Researcher: This site on the ECF RNA polymerase sigma factor SigR mixes hydrophobic helical surface with charged side chains. How can a nanobody cover the greasy parts while satisfying the polar groups beside them?

The target sequence: MDAATLAQLLDQHAAALELYAAQWAPTPEDCVQEAFVELAQQRQAPKNPAAWLYRVVRNRALNAARAQRRRVGYEQIAARLRSEQQAGATHQESTVAEALAELEEESREIVMLRLWSGLTWREIAEVSGVPASSAQRCYAEALLQLQKLFEVKV

The starting nanobody: QVQLQESGGGLVQPGGSLRLSCAASGSISNVLSMGWYRQDPGKGRELVALILSNGKRFYAGSVKGRFTISRDNAKNTVYLEMSSLKPEDTAVYYCNAQFESWDDDGGQFWGQGTQVTVSS

Modeller: We can examine that through substitutions in the binder, comparing each trial with the parent sequence, the best design so far. All structures and binding effects here are computed predictions, not laboratory measurements.

Researcher: Take W102Y, in CDR3, where Trp102 has no lasting contact with the target.

Modeller: It is predicted to be tolerated, and the parent sequence stays. Tyrosine finds no steady partner either, which probably explains the indifference.

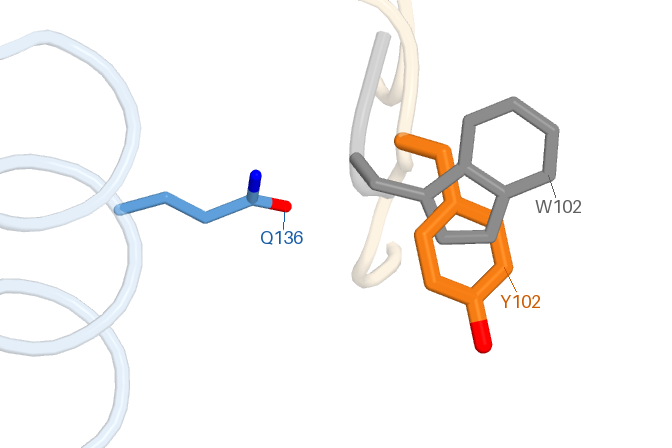
W102Y near target Gln136, with the old side chain gray, the new one orange and target residues blue. In every panel, a dashed line is a polar contact in that particular model; some don't hold up in repeat predictions, and the text doesn't count them.

Researcher: What about Q108Y? Gln108, also in CDR3, rests against target Arg114.

Modeller: The variant is far less likely to bind, by the model, and is dropped. It has no reliable placement on the target; perhaps the ring is too bulky here.

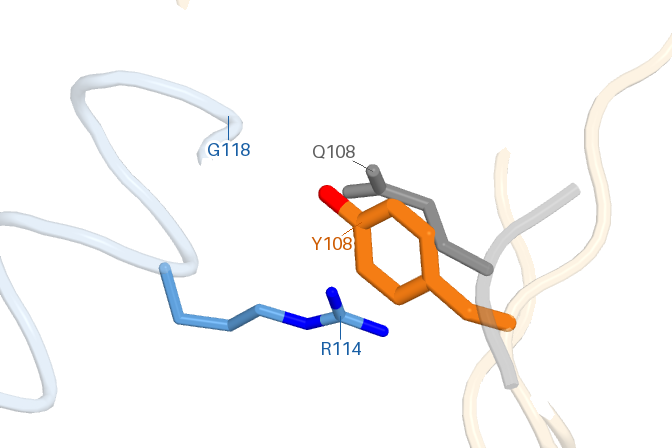
Q108Y with target Arg114 and Gly118.

Researcher: L50F/L52M changes CDR2, where Leu50 touches target Leu115 and Leu52 meets target Leu143, Leu146 and Gln147.

Modeller: The pair is predicted to be severely damaging, so both leucines stay. The binding geometry becomes uncertain. This patch may need a particular shape as well as hydrophobicity, though either substitution could be responsible.

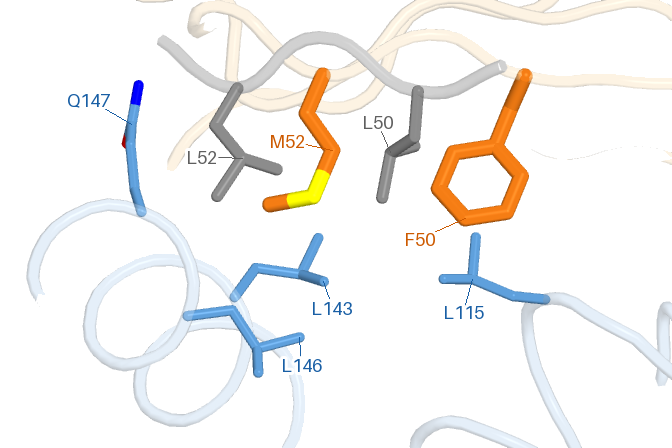
L50F/L52M with target Leu115, Leu143, Leu146 and Gln147.

Researcher: And K56W? Lys56 in CDR2 lies against target Gln147 and Phe150.

Modeller: Predicted binding becomes much less likely, and lysine stays. No dependable complex emerges, possibly because a rigid indole cannot fit where a flexible chain does.

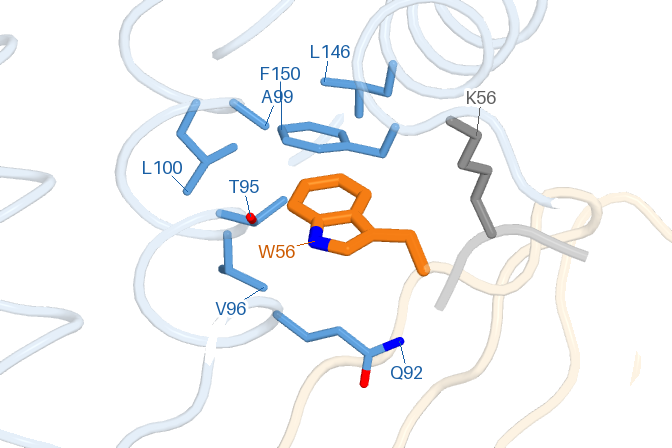
K56W with target residues including Val96, Leu146 and Phe150.

Researcher: Consider Q98A/D104Y in CDR3. Gln98 hydrogen-bonds to target Arg114. Asp104 pairs its backbone with target Trp121 and Arg122, and touches target Ala132.

Modeller: That is predicted to be damaging and is discarded. Tyr104 keeps the backbone bonds and contacts target Trp121, Ala132, Ser133 and Gln136, but Ala98 hardly reaches target Arg114. Losing that hydrogen bond may be the cost, although the effects aren't separated.

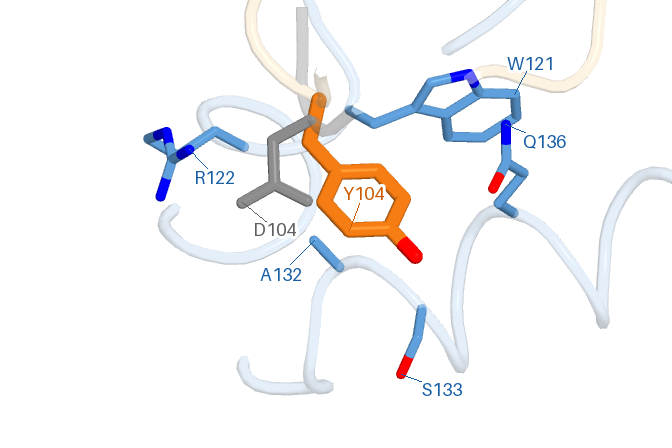
D104Y with target Trp121, Arg122, Ala132, Ser133 and Gln136.

Researcher: What does S101E do? The backbone of Ser101 bonds to target Gln136.

Modeller: By the model, binding is less likely, so serine remains. Glutamate makes the same bond, leaving the decline unexplained by contacts.

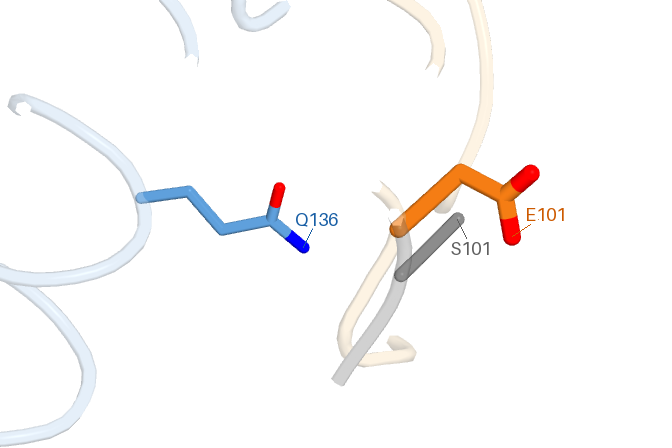
S101E beside target Gln136.

Researcher: In CDR1, Leu32 leans on target Tyr139. How does L32F fare?

Modeller: It is predicted to be very damaging and isn't kept. The model cannot place the binder confidently; the larger ring may crowd the target helix.

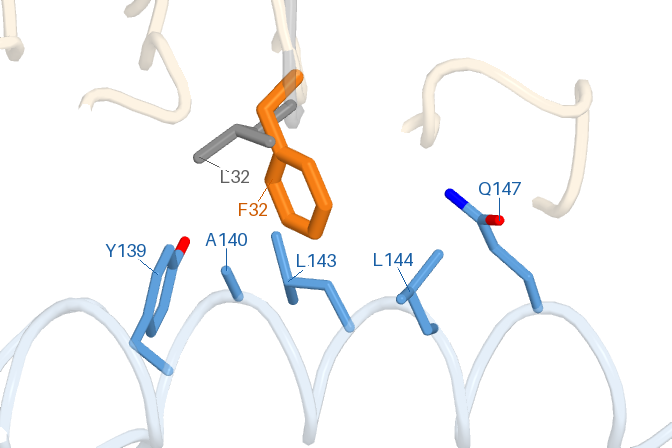
L32F overlaid on the earlier design's pose, with target residues including Tyr139, Ala140 and Leu143.

Researcher: And L32F/E100I, which also replaces Glu100, a CDR3 residue just grazing target Gln136?

Modeller: This too is far less likely to bind, by the model, and is set aside without a trustworthy structure. Phe32 could account for the loss alone, and Ile100 doesn't rescue it.

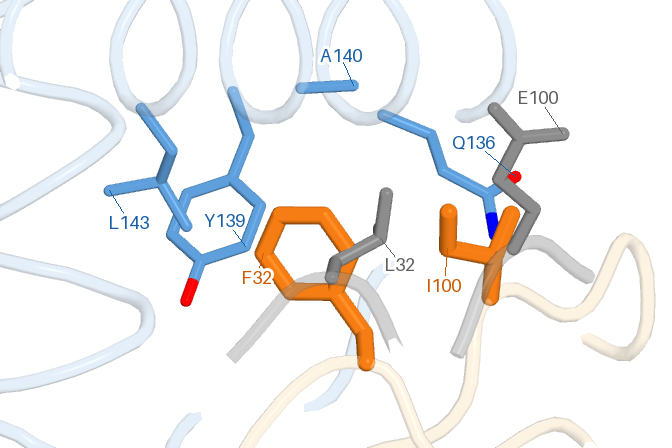
L32F/E100I with target Gln136, Tyr139, Ala140 and Leu143.

Researcher: D105Y replaces a CDR3 aspartate that forms a salt bridge with target Arg122.

Modeller: It is predicted to be advantageous and enters the parent sequence. Tyr105 lies against target Thr120 and Arg122, hydrogen-bonding to the arginine, so it may add surface while keeping a polar link. Elsewhere, binder Gln98 gains a bond to target Tyr139, while binder Ser101 loses its bond to target Gln136.

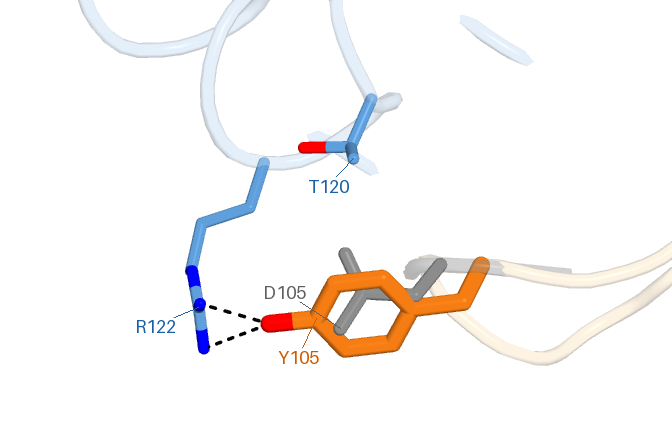
D105Y with target Thr120 and Arg122.

Researcher: What about K56A? Lys56 now touches target Phe150 and bonds to the backbone of target Leu149.

Modeller: The model makes it less likely to bind, so it isn't adopted. Alanine still meets target Phe150 but loses the hydrogen bond, and binder Phe58 loses contact with target Leu146. Both losses may contribute.

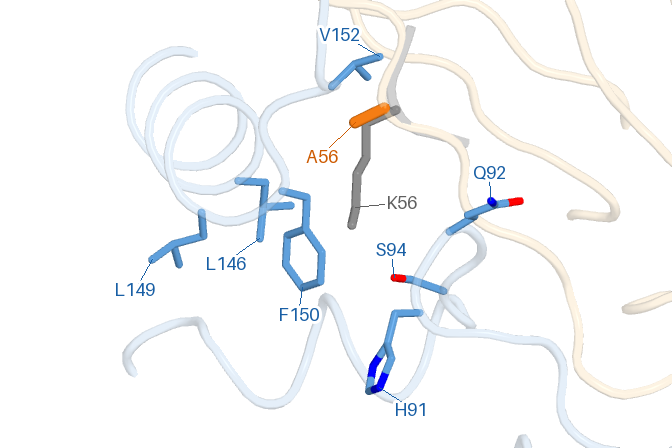
K56A with target residues including Leu146, Leu149 and Phe150.

Researcher: Take N54G/Q98E. Asn54 in CDR2 bonds to the backbone of target Gln147, and Gln98 bonds to target Arg114 and Tyr139.

Modeller: Together they are predicted to be advantageous, and both are carried forward. Glu98 forms a salt bridge with target Arg114 and still touches target Tyr139. The backbones of binder Gly54, Gly55 and Lys56 bond to target Gln147, while binder Ser53 lets go. Charge pairing, a more adaptable turn, or both could explain the gain.

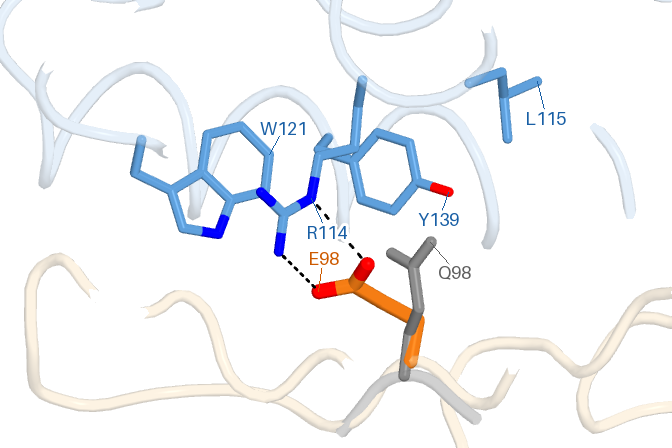
Q98E with target Arg114, Leu115, Trp121 and Tyr139.

Researcher: D104E lengthens Asp104, which shares a backbone bond with target Trp121 and touches target Arg122.

Modeller: The prediction is that it's tolerated, leaving the parent sequence unchanged. Glu104 holds no persistent contact, suggesting those interactions are dispensable here.

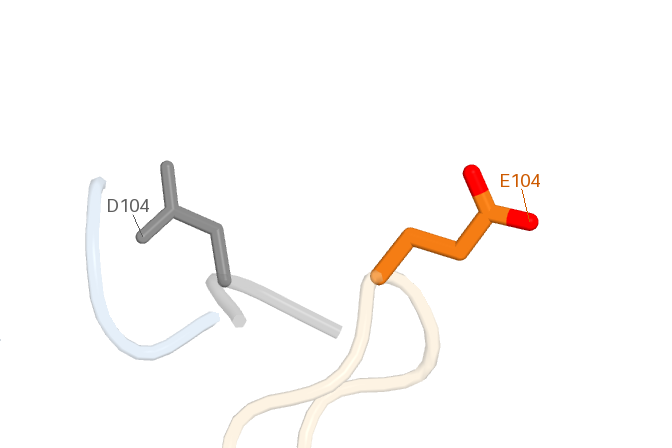
D104E with the old binder overlaid on the new pose and no target residue close enough to draw.

Researcher: How about K56A/Y59D? Lys56 contacts target Gln147 and Phe150. Tyr59, also in CDR2, touches target Glu93 and pairs its backbone with target Ser94 and Val96.

Modeller: This variant is more likely to bind, by the model, and becomes the parent sequence. Ala56 retains both partners, and binder Phe58 gains contact with target Phe150. Asp59 keeps the backbone bonds but sits near the like charge of target Glu93, so the contacts don't readily explain the gain. Since K56A alone is unfavorable in an earlier parent, its effect may depend on its neighbors, or Asp59 may outweigh it.

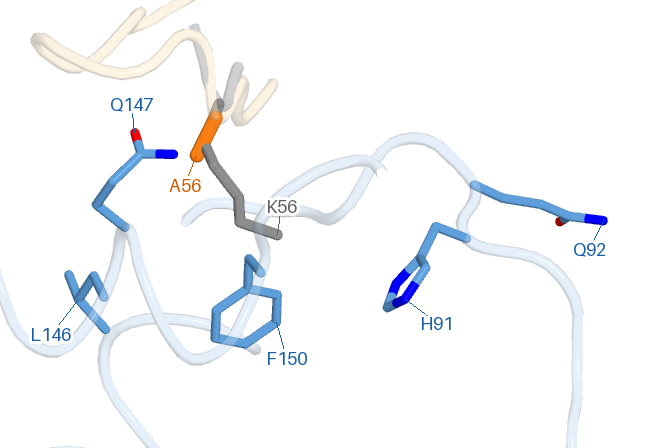
K56A with target residues including Leu146, Gln147 and Phe150.

Researcher: And D104P? Asp104 now has a salt bridge to target Arg122, alongside contacts with target Trp121 and Ala132.

Modeller: Proline is predicted to be tolerated, but isn't retained. It bonds through its backbone to target Trp121 and Arg122, which suggests the charge is unnecessary.

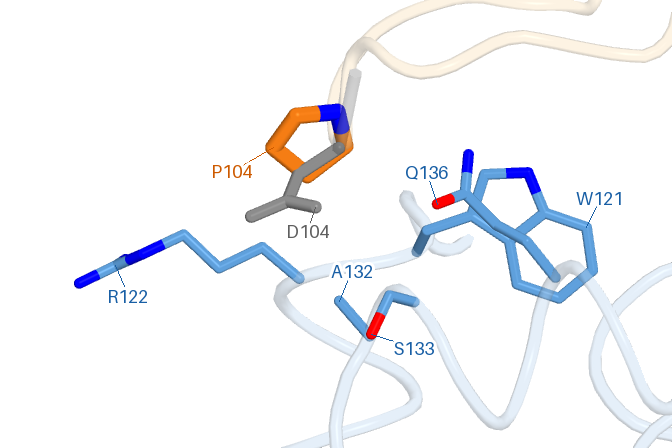
D104P with target residues including Trp121, Arg122 and Ala132.

Researcher: Consider S33D/L52F. Ser33 in CDR1 only brushes target Tyr139 and Leu143; Leu52 still meets target Leu143, Leu146 and Gln147.

Modeller: Modelled binding is far less likely, and the pair is dropped. With no credible arrangement to inspect, I can only suspect a charge beside hydrophobic surface, an oversized ring, or both.

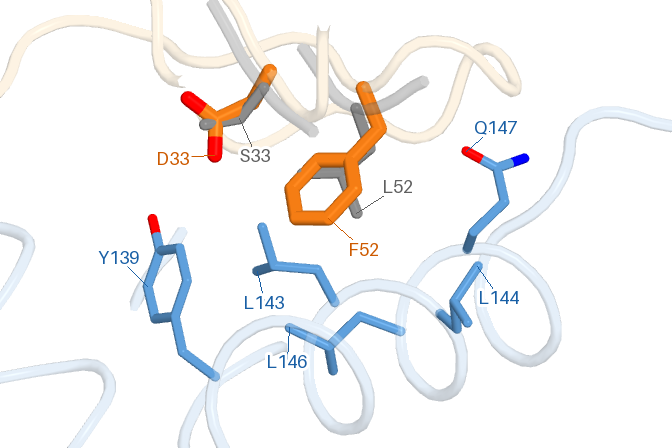
S33D/L52F overlaid on the earlier design's pose, with target residues including Tyr139, Leu143 and Leu146.

Researcher: L52S/F58W changes that leucine together with Phe58, which covers target Ser94, Thr95, Val96, Ala99 and Phe150.

Modeller: It is predicted to be strongly damaging and is discarded. The binder's position is again unresolved. Serine may leave hydrophobic surface uncovered, or tryptophan may overfill its space.

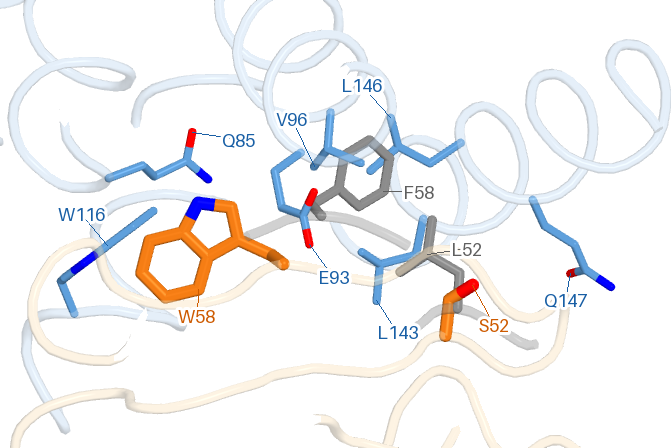
L52S/F58W with target residues including Val96, Trp116, Leu143 and Leu146.

Researcher: What of the reversal Y105D? Tyr105 rests on target Arg122 and hydrogen-bonds to it.

Modeller: It is predicted to be tolerated, and tyrosine stays. Aspartate restores the salt bridge, so tyrosine's earlier advantage seems to depend on the surrounding sequence.

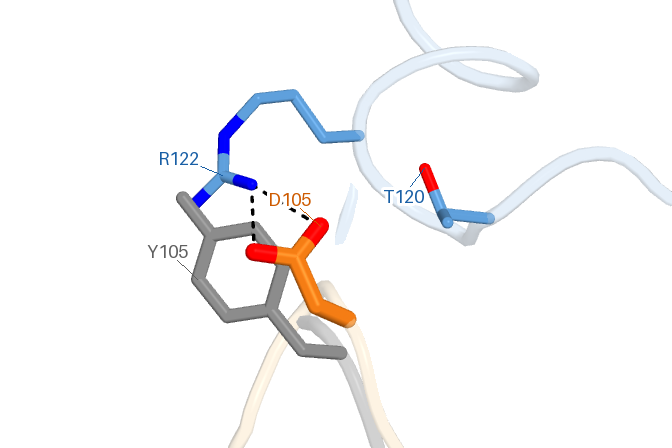
Y105D with target Thr120 and Arg122.

Researcher: And D59E? Asp59 sits near target Glu93, with backbone bonds to target Ser94 and Val96.

Modeller: The substitution is predicted to be damaging, so aspartate remains. Glu59 has no stable contact, and binder framework residue Lys43 loses its salt bridge to target Asp11. The longer acid may unsettle the backbone pairing, though size alone can't explain it, since tyrosine supports those bonds.

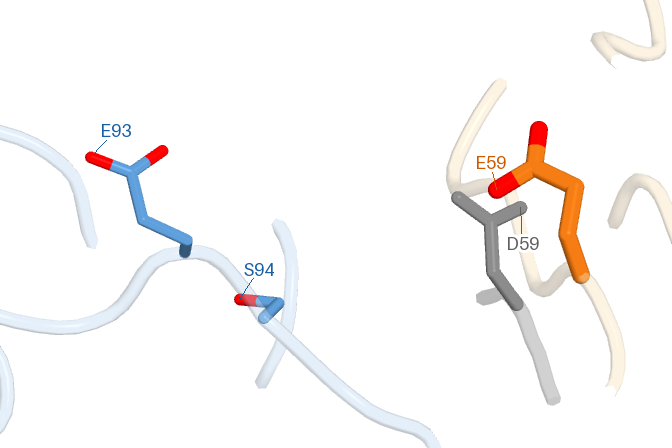
D59E with target Glu93 and Ser94.

Researcher: Which design is best overall?

Modeller: The one carrying N54G/K56A/Y59D/Q98E/D105Y. By the model, it is far more likely to bind than the start, and its interface is confidently predicted.

Its sequence: QVQLQESGGGLVQPGGSLRLSCAASGSISNVLSMGWYRQDPGKGRELVALILSGGARFDAGSVKGRFTISRDNAKNTVYLEMSSLKPEDTAVYYCNAEFESWDDYGGQFWGQGTQVTVSS

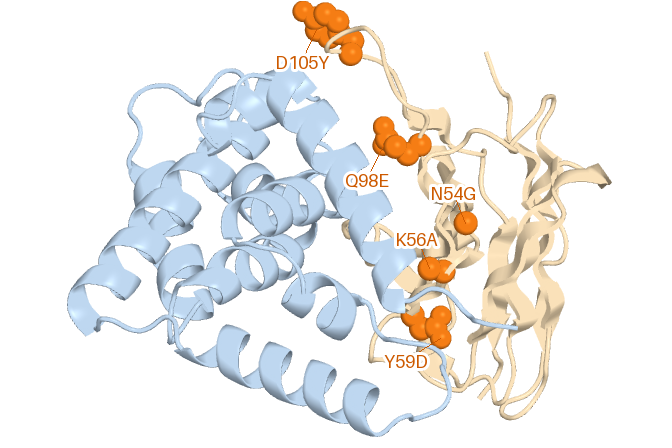
The final complex, target pale blue and binder pale orange, with side chains that differ from the start as orange spheres.

Researcher: What does this target want from a binder?

Modeller: The predictions favor a closely fitted hydrophobic center: binder Leu32 on target Tyr139, Leu50 on target Leu115, Leu52 on target Leu143 and Leu146, and Phe58 against target Val96 and Phe150.

Around it, they favor backbone hydrogen bonds, from a compact CDR2 turn to target Gln147 and from binder Asp59 to target Ser94 and Val96. The target's arginines take polar partners: binder Glu98 for Arg114, and tyrosine or aspartate at binder position 105 for Arg122. Support for Gly54 with Glu98, and Ala56 with Asp59, comes only as pairs.

Binder positions 102 and 104 appear permissive. The predictions disfavor the aromatic replacements tried at binder positions 32, 56 and 108, glutamate at 59 or 101, and every tested pair that replaces Leu52.